Researcher: The target is a DUF493 domain-containing protein from an Anaerolineaceae bacterium.

Target sequence: MDEQSQPQLEFPLLFPLRIIGEEAEDFEEFVLEIVRRHVPDLLSENVVSRLSREQRYRSISVEFIAQNRAQVDNLCQELSQHKRIKMLL

Starting nanobody, numbered sequentially along the chain: QVQLQESGGGLVQPGGSLRLSCAASGSELYTDTTGWYRQVPGKERELVATILFSSFPNFADSARGRFTISRGNAKNTVYLQMNNLKPEDTAVYYCWSYDIQRRDVDTWGQGTQVTVSS

Backbone model:
Amino acid sequence: MDEQSQPQLEFPLLFPLRIIGEEAEDFEEFVLEIVRRHVPDLLSENVVSRLSREQRYRSISVEFIAQNRAQVDNLCQELSQHKRIKMLL
Amino acid sequence: QVQLQESGGGLVQPGGSLRLSCAASGSELYTDTTGWYRQVPGKERELVATILFSSFPNFADSARGRFTISRGNAKNTVYLQMNNLKPEDTAVYYCWSYDIQRRDVDTWGQGTQVTVSS
Repeated sequence: MDEQSQPQLEFPLLFPLRIIGEEAEDFEEFVLEIVRRHVPDLLSENVVSRLSREQRYRSISVEFIAQNRAQVDNLCQELSQHKRIKMLL
Repeated sequence: QVQLQESGGGLVQPGGSLRLSCAASGSELYTDTTGWYRQVPGKERELVATILFSSFPNFADSARGRFTISRGNAKNTVYLQMNNLKPEDTAVYYCWSYDIQRRDVDTWGQGTQVTVSS
């Protein structure tokens, strides 16, 4: 049984997350469908989509009020399971 | 203001392993997204691995399956374990952090050289 000395954040907090994958017409919709399962009240003004200058990658930046660590962990875990998602920041 | 110091770089043969450390001073890393970039001379820095404040790691394709990233028991340390190293991994490795709560500018370490050669 591991002793835990882990980072602690004070929740609720405004959590920024950047989700990067290969550009496709449906990439934003794909990402937001996943995010909204964990953040059903995600506002559209808190989503920014950017295409890389070489147009190969798209970055979806979201900001939301995270209620607890489990919410963030579950979202990141689900996102990371998809091969279309190349990096989380 | 946090300051980052990398260590653990060096010369290793192909197929070998190295463990890089990033230690923070002046503040704590426990609320940060932290990660590693690397830079080959004449090229832009590239992202290698991150670990979100939730302790969830993620990796660039070039590192996936060979590298692991973790936080130390102390609030101020992050490690990059690099296995099965290849000559293409030769670079200066930089620790990087971003404080999620303060949304501060990115903080970078001074870098540690990793050289993989036969």

Modeller: All the structures are models and all the binding effects are predictions drawn from them, with nothing measured.

Researcher: What do Ser54Ala and Asn58Asp, in the nanobody's CDR2, do to the starting reference?

Modeller: Computed binding goes down. In the reference, Ser54 grazes target Arg69 and Asp73, while Asn58 rests against target Leu88 and hydrogen-bonds to its backbone. The variant has no reliable pose, and this trial cannot separate the mutations. Neither is kept.

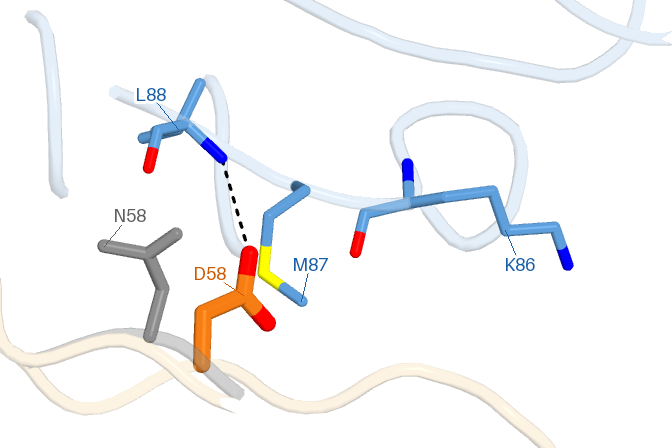
Asn58Asp beside target Lys86, Met87 and Leu88, with the old side chain gray, the new one orange and target residues blue. Here and below, any dashes link polar atoms that lie close in one sampled model; the text follows the consensus of the predictions, so the two can differ.

Researcher: What about Arg103His in CDR3?

Modeller: Computed binding holds level. Arginine forms a salt bridge with target Glu63, whereas the shorter, mostly neutral histidine lies against target Leu14 and Pro16. That packing may offset the lost charge pair. The reference keeps Arg103.

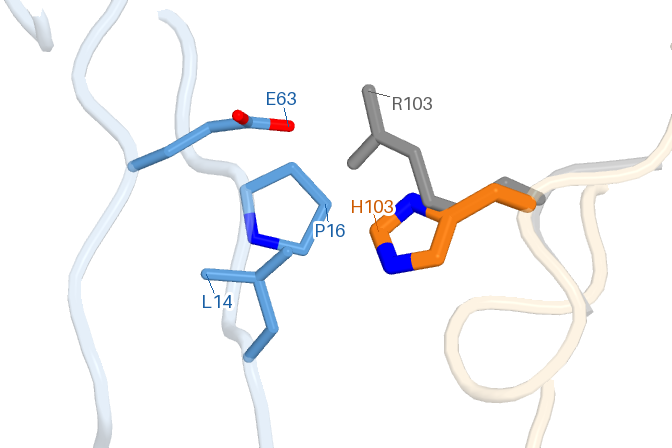
Arg103His with target Leu14, Pro16 and Glu63.

Researcher: And Thr33Asn in CDR1 together with Phe56Met in CDR2?

Modeller: There is little change in computed binding. Thr33 only brushes target Leu89, and the Phe56 ring covers Cys76, Gln77 and Ser80 on a target helix. The variant's placement is too uncertain to show whether methionine does the same job. The reference stands.

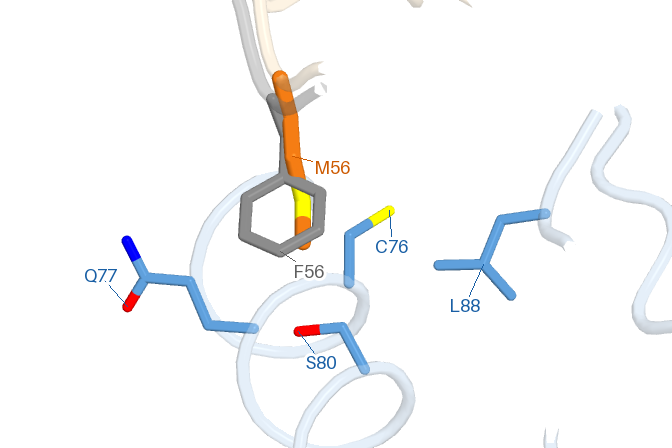
Phe56Met with target Cys76, Gln77, Ser80 and Leu88.

Researcher: How does Phe53Pro in CDR2 fare with Tyr98Trp in CDR3?

Modeller: Computed binding goes up, making this the new reference. Phe53 reaches target Leu9, Phe11, Phe15 and Val72, while proline retains only Leu9 and Phe15. Tyr98 skims target Pro16, but tryptophan's broader ring settles against it, a pairing that often suits proline. Elsewhere, binder Lys75 meets target Pro7, Thr31 and Gln101 leave target Leu9, and Leu52 leaves target Leu88. Either mutation could account for the gain.

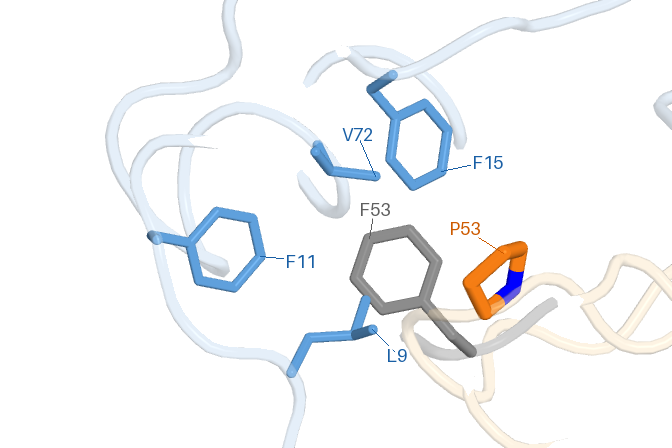
Phe53Pro with target Leu9, Phe11, Phe15 and Val72.

Researcher: What if that position changes again, with Pro53Ala?

Modeller: Computed binding rises sharply, and Ala53 enters the reference. Proline sits against target Leu9 and Phe15, yet alanine hardly reaches Leu9, so its own contacts do not explain the gain. Binder Tyr30 and Thr31 regain target Gln8 and Leu9 respectively, while Asn58 loses target Met87 and Lys75 loses target Pro7. Perhaps a small residue without proline's backbone constraint lets the loops seat better.

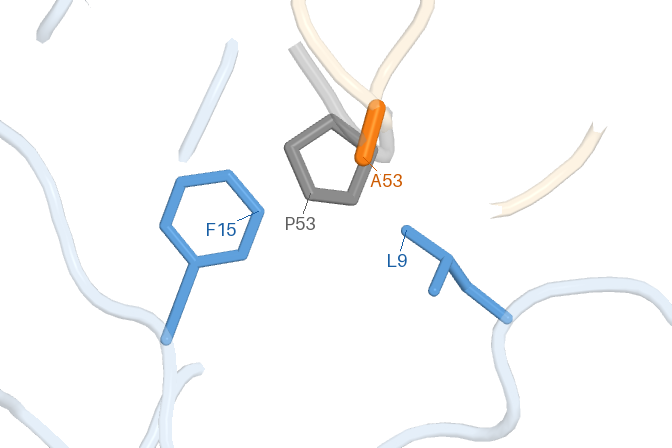
Pro53Ala with target Leu9 and Phe15.

Researcher: Does Phe59Asn in CDR2 make a difference?

Modeller: Hardly any, in computed binding. Both the aromatic ring and the small amide make only glancing contact with target Lys86 and Met87, which suggests a peripheral position. Binder Phe56 slips off target Ser80 at no evident net cost. Phe59 stays.

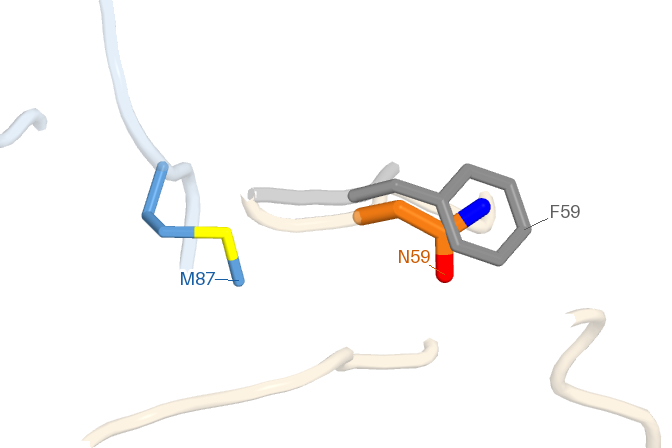
Phe59Asn with target Met87.

Researcher: What happens with Asp106Ile in CDR3?

Modeller: Computed binding is essentially unchanged. Neither residue makes lasting contact with the target, so the added hydrophobic surface apparently has nothing to bury against. The reference keeps aspartate.

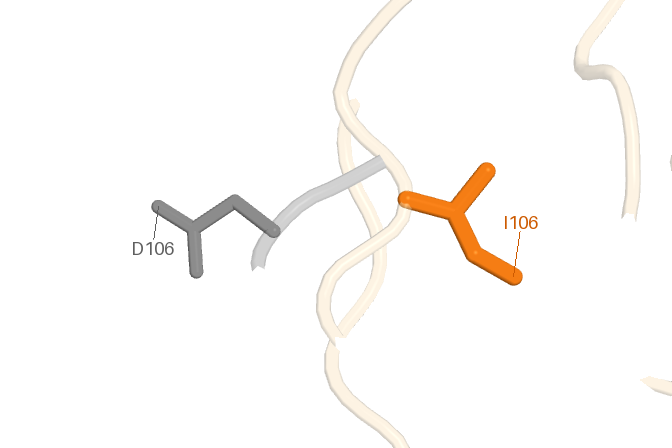
Asp106Ile, with the old binder laid onto the new pose and no target residue near enough to draw.

Researcher: How about Tyr30Ser and Thr33His, both in CDR1?

Modeller: The pair raises computed binding and is carried forward. Tyr30 lies along target Pro7 and Gln8, whereas serine just skirts Gln6 and Pro7. Thr33 contacts target Leu89, and histidine keeps that contact, reaches Phe15 and hydrogen-bonds to the backbone of Pro16. Binder Ala53 also closes on target Leu9, while Thr50 loses target Leu89. A ring that can both pack and hydrogen-bond suits these target strands, though the trial does not isolate its contribution.

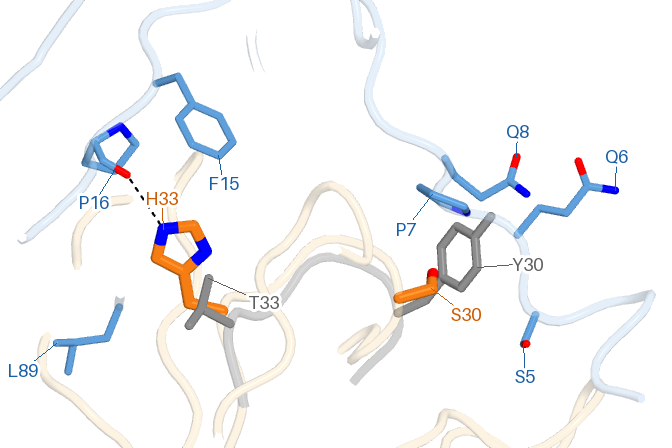
Tyr30Ser and Thr33His with target residues including Pro7, Gln8, Phe15, Pro16 and Leu89.

Researcher: What comes of combining His33Trp, Thr50Leu in CDR2 and Arg103Ile?

Modeller: Computed binding falls steeply, so the reference is unchanged. There, His33 and Thr50 hydrogen-bond to the backbones of target Pro16 and Leu88 respectively, and Arg103 pairs with target Glu63 while lying over Leu14 and Pro16. Leucine and isoleucine cannot make those polar interactions, and tryptophan needs more room than histidine. These are only possible causes, since the variant has no dependable pose.

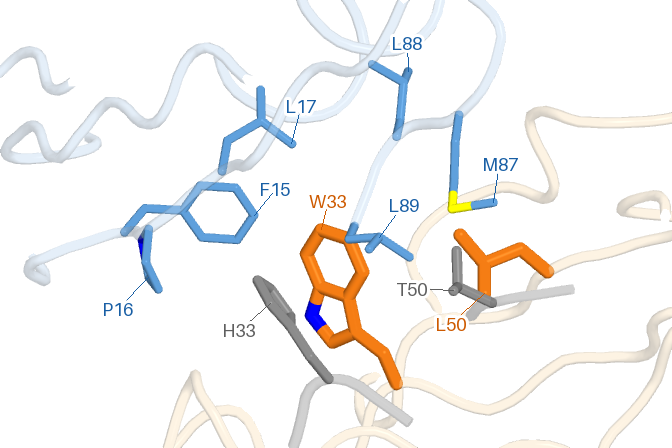
His33Trp and Thr50Leu with target Phe15, Pro16, Leu17, Met87, Leu88 and Leu89.

Researcher: And Leu52Lys in CDR2 with Ile100Val in CDR3?

Modeller: A large drop in computed binding follows, and both are discarded. Leu52 nestles against target Leu88 and Leu89, and Ile100 against target Phe15 and Pro16. Lysine could bring a charge into hydrophobic surroundings, and the shorter valine could leave a gap. The variant cannot be placed with confidence, so neither explanation is established.

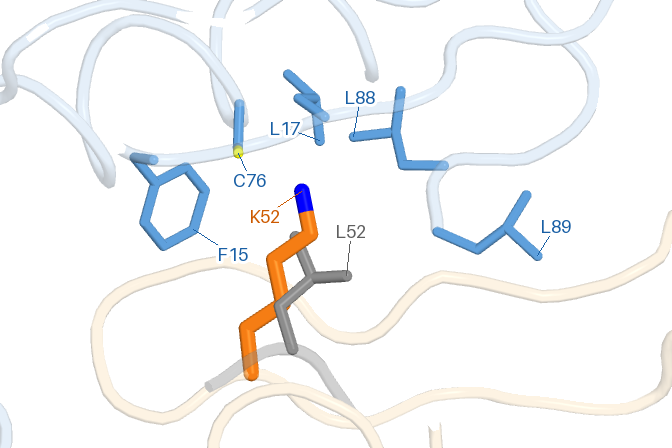
Leu52Lys, with the variant laid onto the earlier design's pose, near target Phe15, Leu17, Cys76, Leu88 and Leu89.

Researcher: What does Ser54Ala do by itself?

Modeller: It sends computed binding far down. Both residues contact target Phe15 and Val72 and make a backbone hydrogen bond to target Arg69, so the contacts do not explain the loss. The only chemical difference is serine's hydroxyl, which might support the loop's shape or its polar surroundings. Ser54 stays.

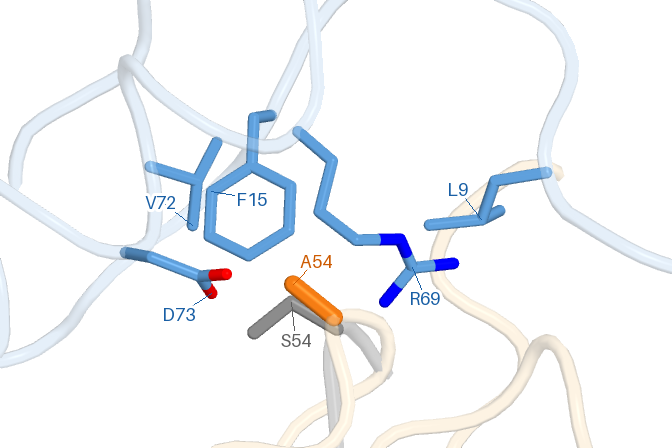
Ser54Ala with target Leu9, Phe15, Arg69, Val72 and Asp73.

Researcher: How do His33Val and Thr50Tyr fare together?

Modeller: Computed binding goes down a long way, and the reference stands. Valine cannot reproduce histidine's hydrogen bond to target Pro16, and tyrosine carries its hydroxyl much farther out than the threonine that bonds to target Leu88. No trustworthy pose emerges. Replacing this pair again proves costly, which suggests that at least one of them needs a close polar fit.

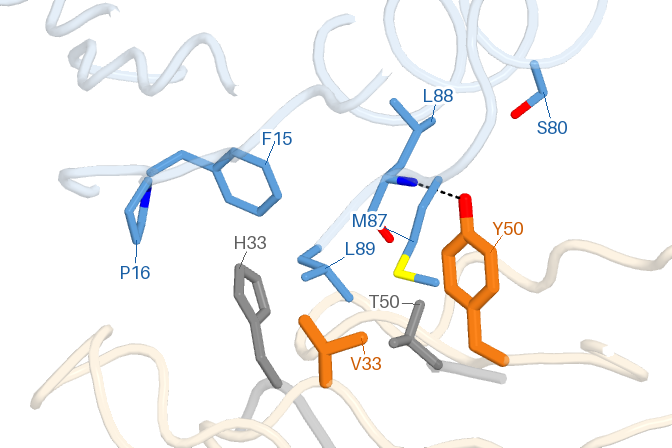
Thr50Tyr and His33Val with target Phe15, Pro16, Ser80, Met87, Leu88 and Leu89.

Researcher: What about Glu28Thr in CDR1, Ser55Gly in CDR2 and Gln101Ile in CDR3?

Modeller: Together they lift computed binding and become the reference. Position 28 has no persistent target contact before or after, position 55 stays at the fringe of target Arg69, and position 101 trades a faint contact with target Leu9 for one with Leu13. Binder Ser30 takes over from Thr31 against target Gln8. These small shifts offer no clear explanation. Glycine might ease the CDR2 turn, but no mutation can be credited individually.

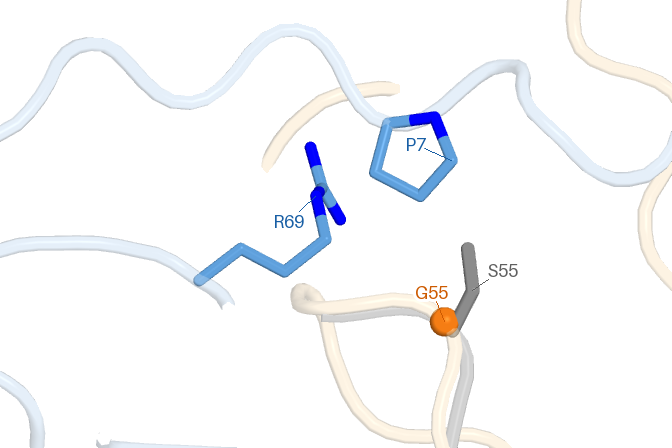
Ser55Gly with target Pro7 and Arg69.

Researcher: Suppose the mutations are Phe56Gly, Asn58Phe and Trp98Leu?

Modeller: Computed binding drops heavily, and none is retained. Glycine gives up the Phe56 contacts with target Cys76, Gln77 and Ser80. Phe58 reaches target Ser80 and Leu88 but cannot make asparagine's hydrogen bond to the Leu88 backbone. Leu98 loses target Pro16, and binder Ser54 leaves target Val72. A ring at 58 apparently cannot make up for these combined losses.

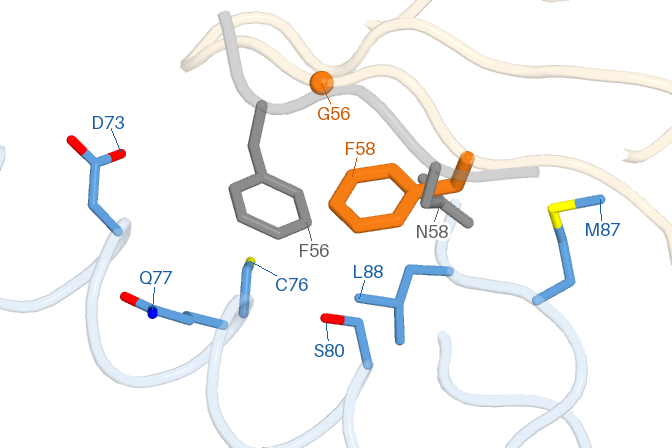
Asn58Phe and Phe56Gly with target Asp73, Cys76, Gln77, Ser80, Met87 and Leu88.

Researcher: And Phe56Leu with Asn58Met?

Modeller: That pair also lowers computed binding greatly, leaving the reference in place. Leucine holds only target Cys76, losing Gln77 and Ser80. Methionine spreads across target Ser80, Ile85, Met87 and Leu88, but the hydrogen bond to Leu88 disappears. Binder Arg103 gains packing with target Leu14, while Ser54 loses target Val72. Wider packing at 58 seems not to repay the lost bond and aromatic surface.

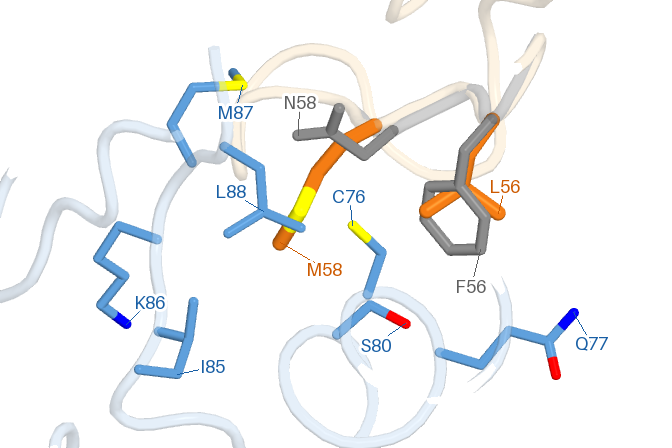
Asn58Met and Phe56Leu with target Cys76, Gln77, Ser80, Ile85, Lys86, Met87 and Leu88.

Researcher: What is the effect of Ser30Leu with Ser54Lys?

Modeller: Computed binding is much lower, so both serines stay. Position 30 shifts from target Gln8 to Pro7. Lys54 keeps the backbone hydrogen bond to target Arg69 but exchanges Phe15 and Val72 for Leu9, which binder Ile101 now meets too. A long, positive side chain may fit poorly here. Leu30 could contribute, but the earlier alanine result also points to a preference for serine at 54.

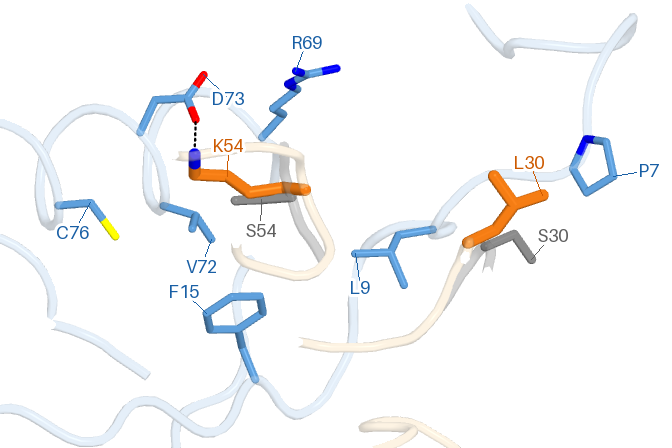
Ser54Lys and Ser30Leu with target residues including Pro7, Leu9, Phe15, Arg69 and Val72.

Researcher: How about Ala53Lys and Ile100Met?

Modeller: They bring a steep fall in computed binding and are not kept. Position 53 moves from target Leu9 to Phe15, and methionine loses isoleucine's hold on target Leu9, Phe15 and Pro16. Binder Ser30, Thr31 and Ser54 lose target Gln8, Leu9 and Val72 respectively. Binder Leu52 gains target Phe15, and framework Arg19 and Arg71 find target Glu3 and Gln4. The interface appears to rearrange, with new contacts near the target's N-terminus a poor exchange for hydrophobic packing.

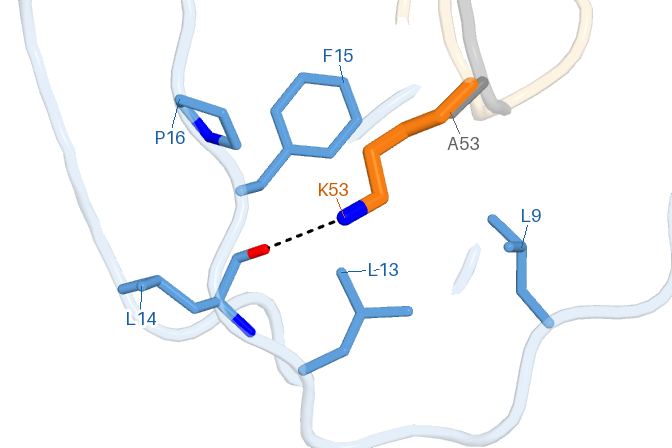
Ala53Lys with target Leu9, Leu13, Leu14, Phe15 and Pro16.

Researcher: What does Asn58Asp do by itself?

Modeller: Computed binding stays about where it is, and Asn58 remains. The similarly shaped aspartate preserves the packing and backbone hydrogen bond with target Leu88 and adds Met87. Binder Glu44 gains packing with target Arg53, while Ser30 and Ser54 lose target Gln8 and Val72. This tolerance makes Ser54Ala the likelier cause of the first trial's decline, although the reference has since changed.

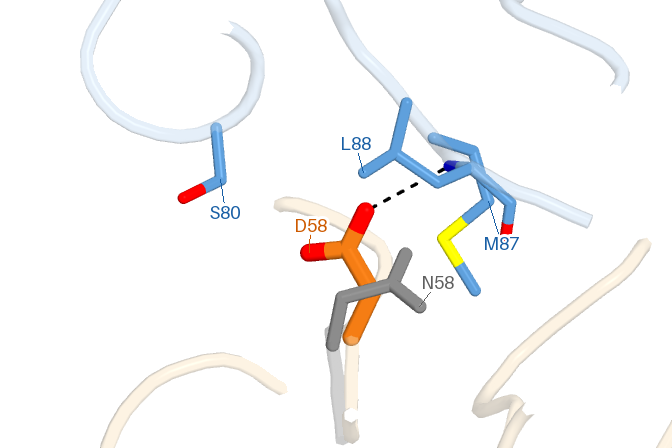
Asn58Asp with target Ser80, Met87 and Leu88.

Researcher: Which design is best overall?

Modeller: The current reference, with computed binding far above the start and a confidently modelled interface. Relative to the start, it carries Glu28Thr, Tyr30Ser, Thr33His, Phe53Ala, Ser55Gly, Tyr98Trp and Gln101Ile.

Its sequence is: QVQLQESGGGLVQPGGSLRLSCAASGSTLSTDHTGWYRQVPGKERELVATILASGFPNFADSARGRFTISRGNAKNTVYLQMNNLKPEDTAVYYCWSWDIIRRDVDTWGQGTQVTVSS

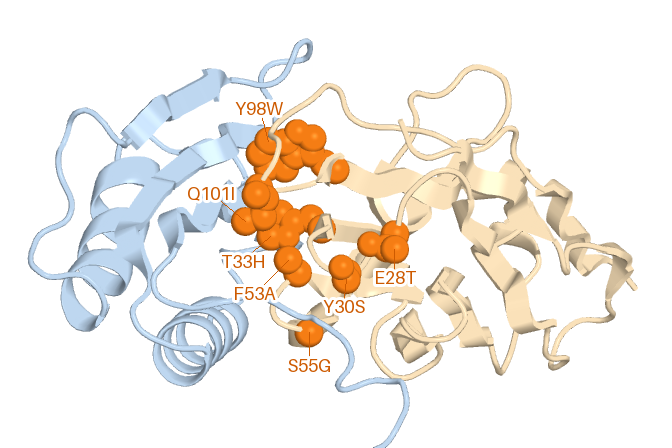
The whole final complex, with the target pale blue, the binder pale orange and side chains that differ from the start as orange spheres.

Researcher: What does this target want from a binder?

Modeller: The predictions favor hydrophobic cover for target Leu9, Phe15, Pro16, Met87 and Leu89, supplied by binder Leu47, Leu52, Trp96, Trp98 and Ile100. Among these belong compact polar side chains that hydrogen-bond to the target's backbone, namely His33 to Pro16, and Thr50 and Asn58 to Leu88. Aspartate also serves at 58.

The clearest single-position preferences are alanine over proline at binder position 53 and serine over alanine at 54. Phe56 covers the target helix around Cys76, though a trial containing methionine there shows little change. Binder Asp61 and Arg103 pair with target Lys86 and Glu63, with histidine tolerated at 103. Binder Glu44 lies near the like-charged target Glu54, a possible repulsion that remains untested. Positions 59 and 106 seem to matter little.

The predictions argue against lysine at binder positions 52 to 54, trading the backbone hydrogen bonds for hydrophobic bulk, and weakening the packing at 56, 98 or 100. Those warnings come from combined mutations, so they are firmer as a pattern than for any one residue.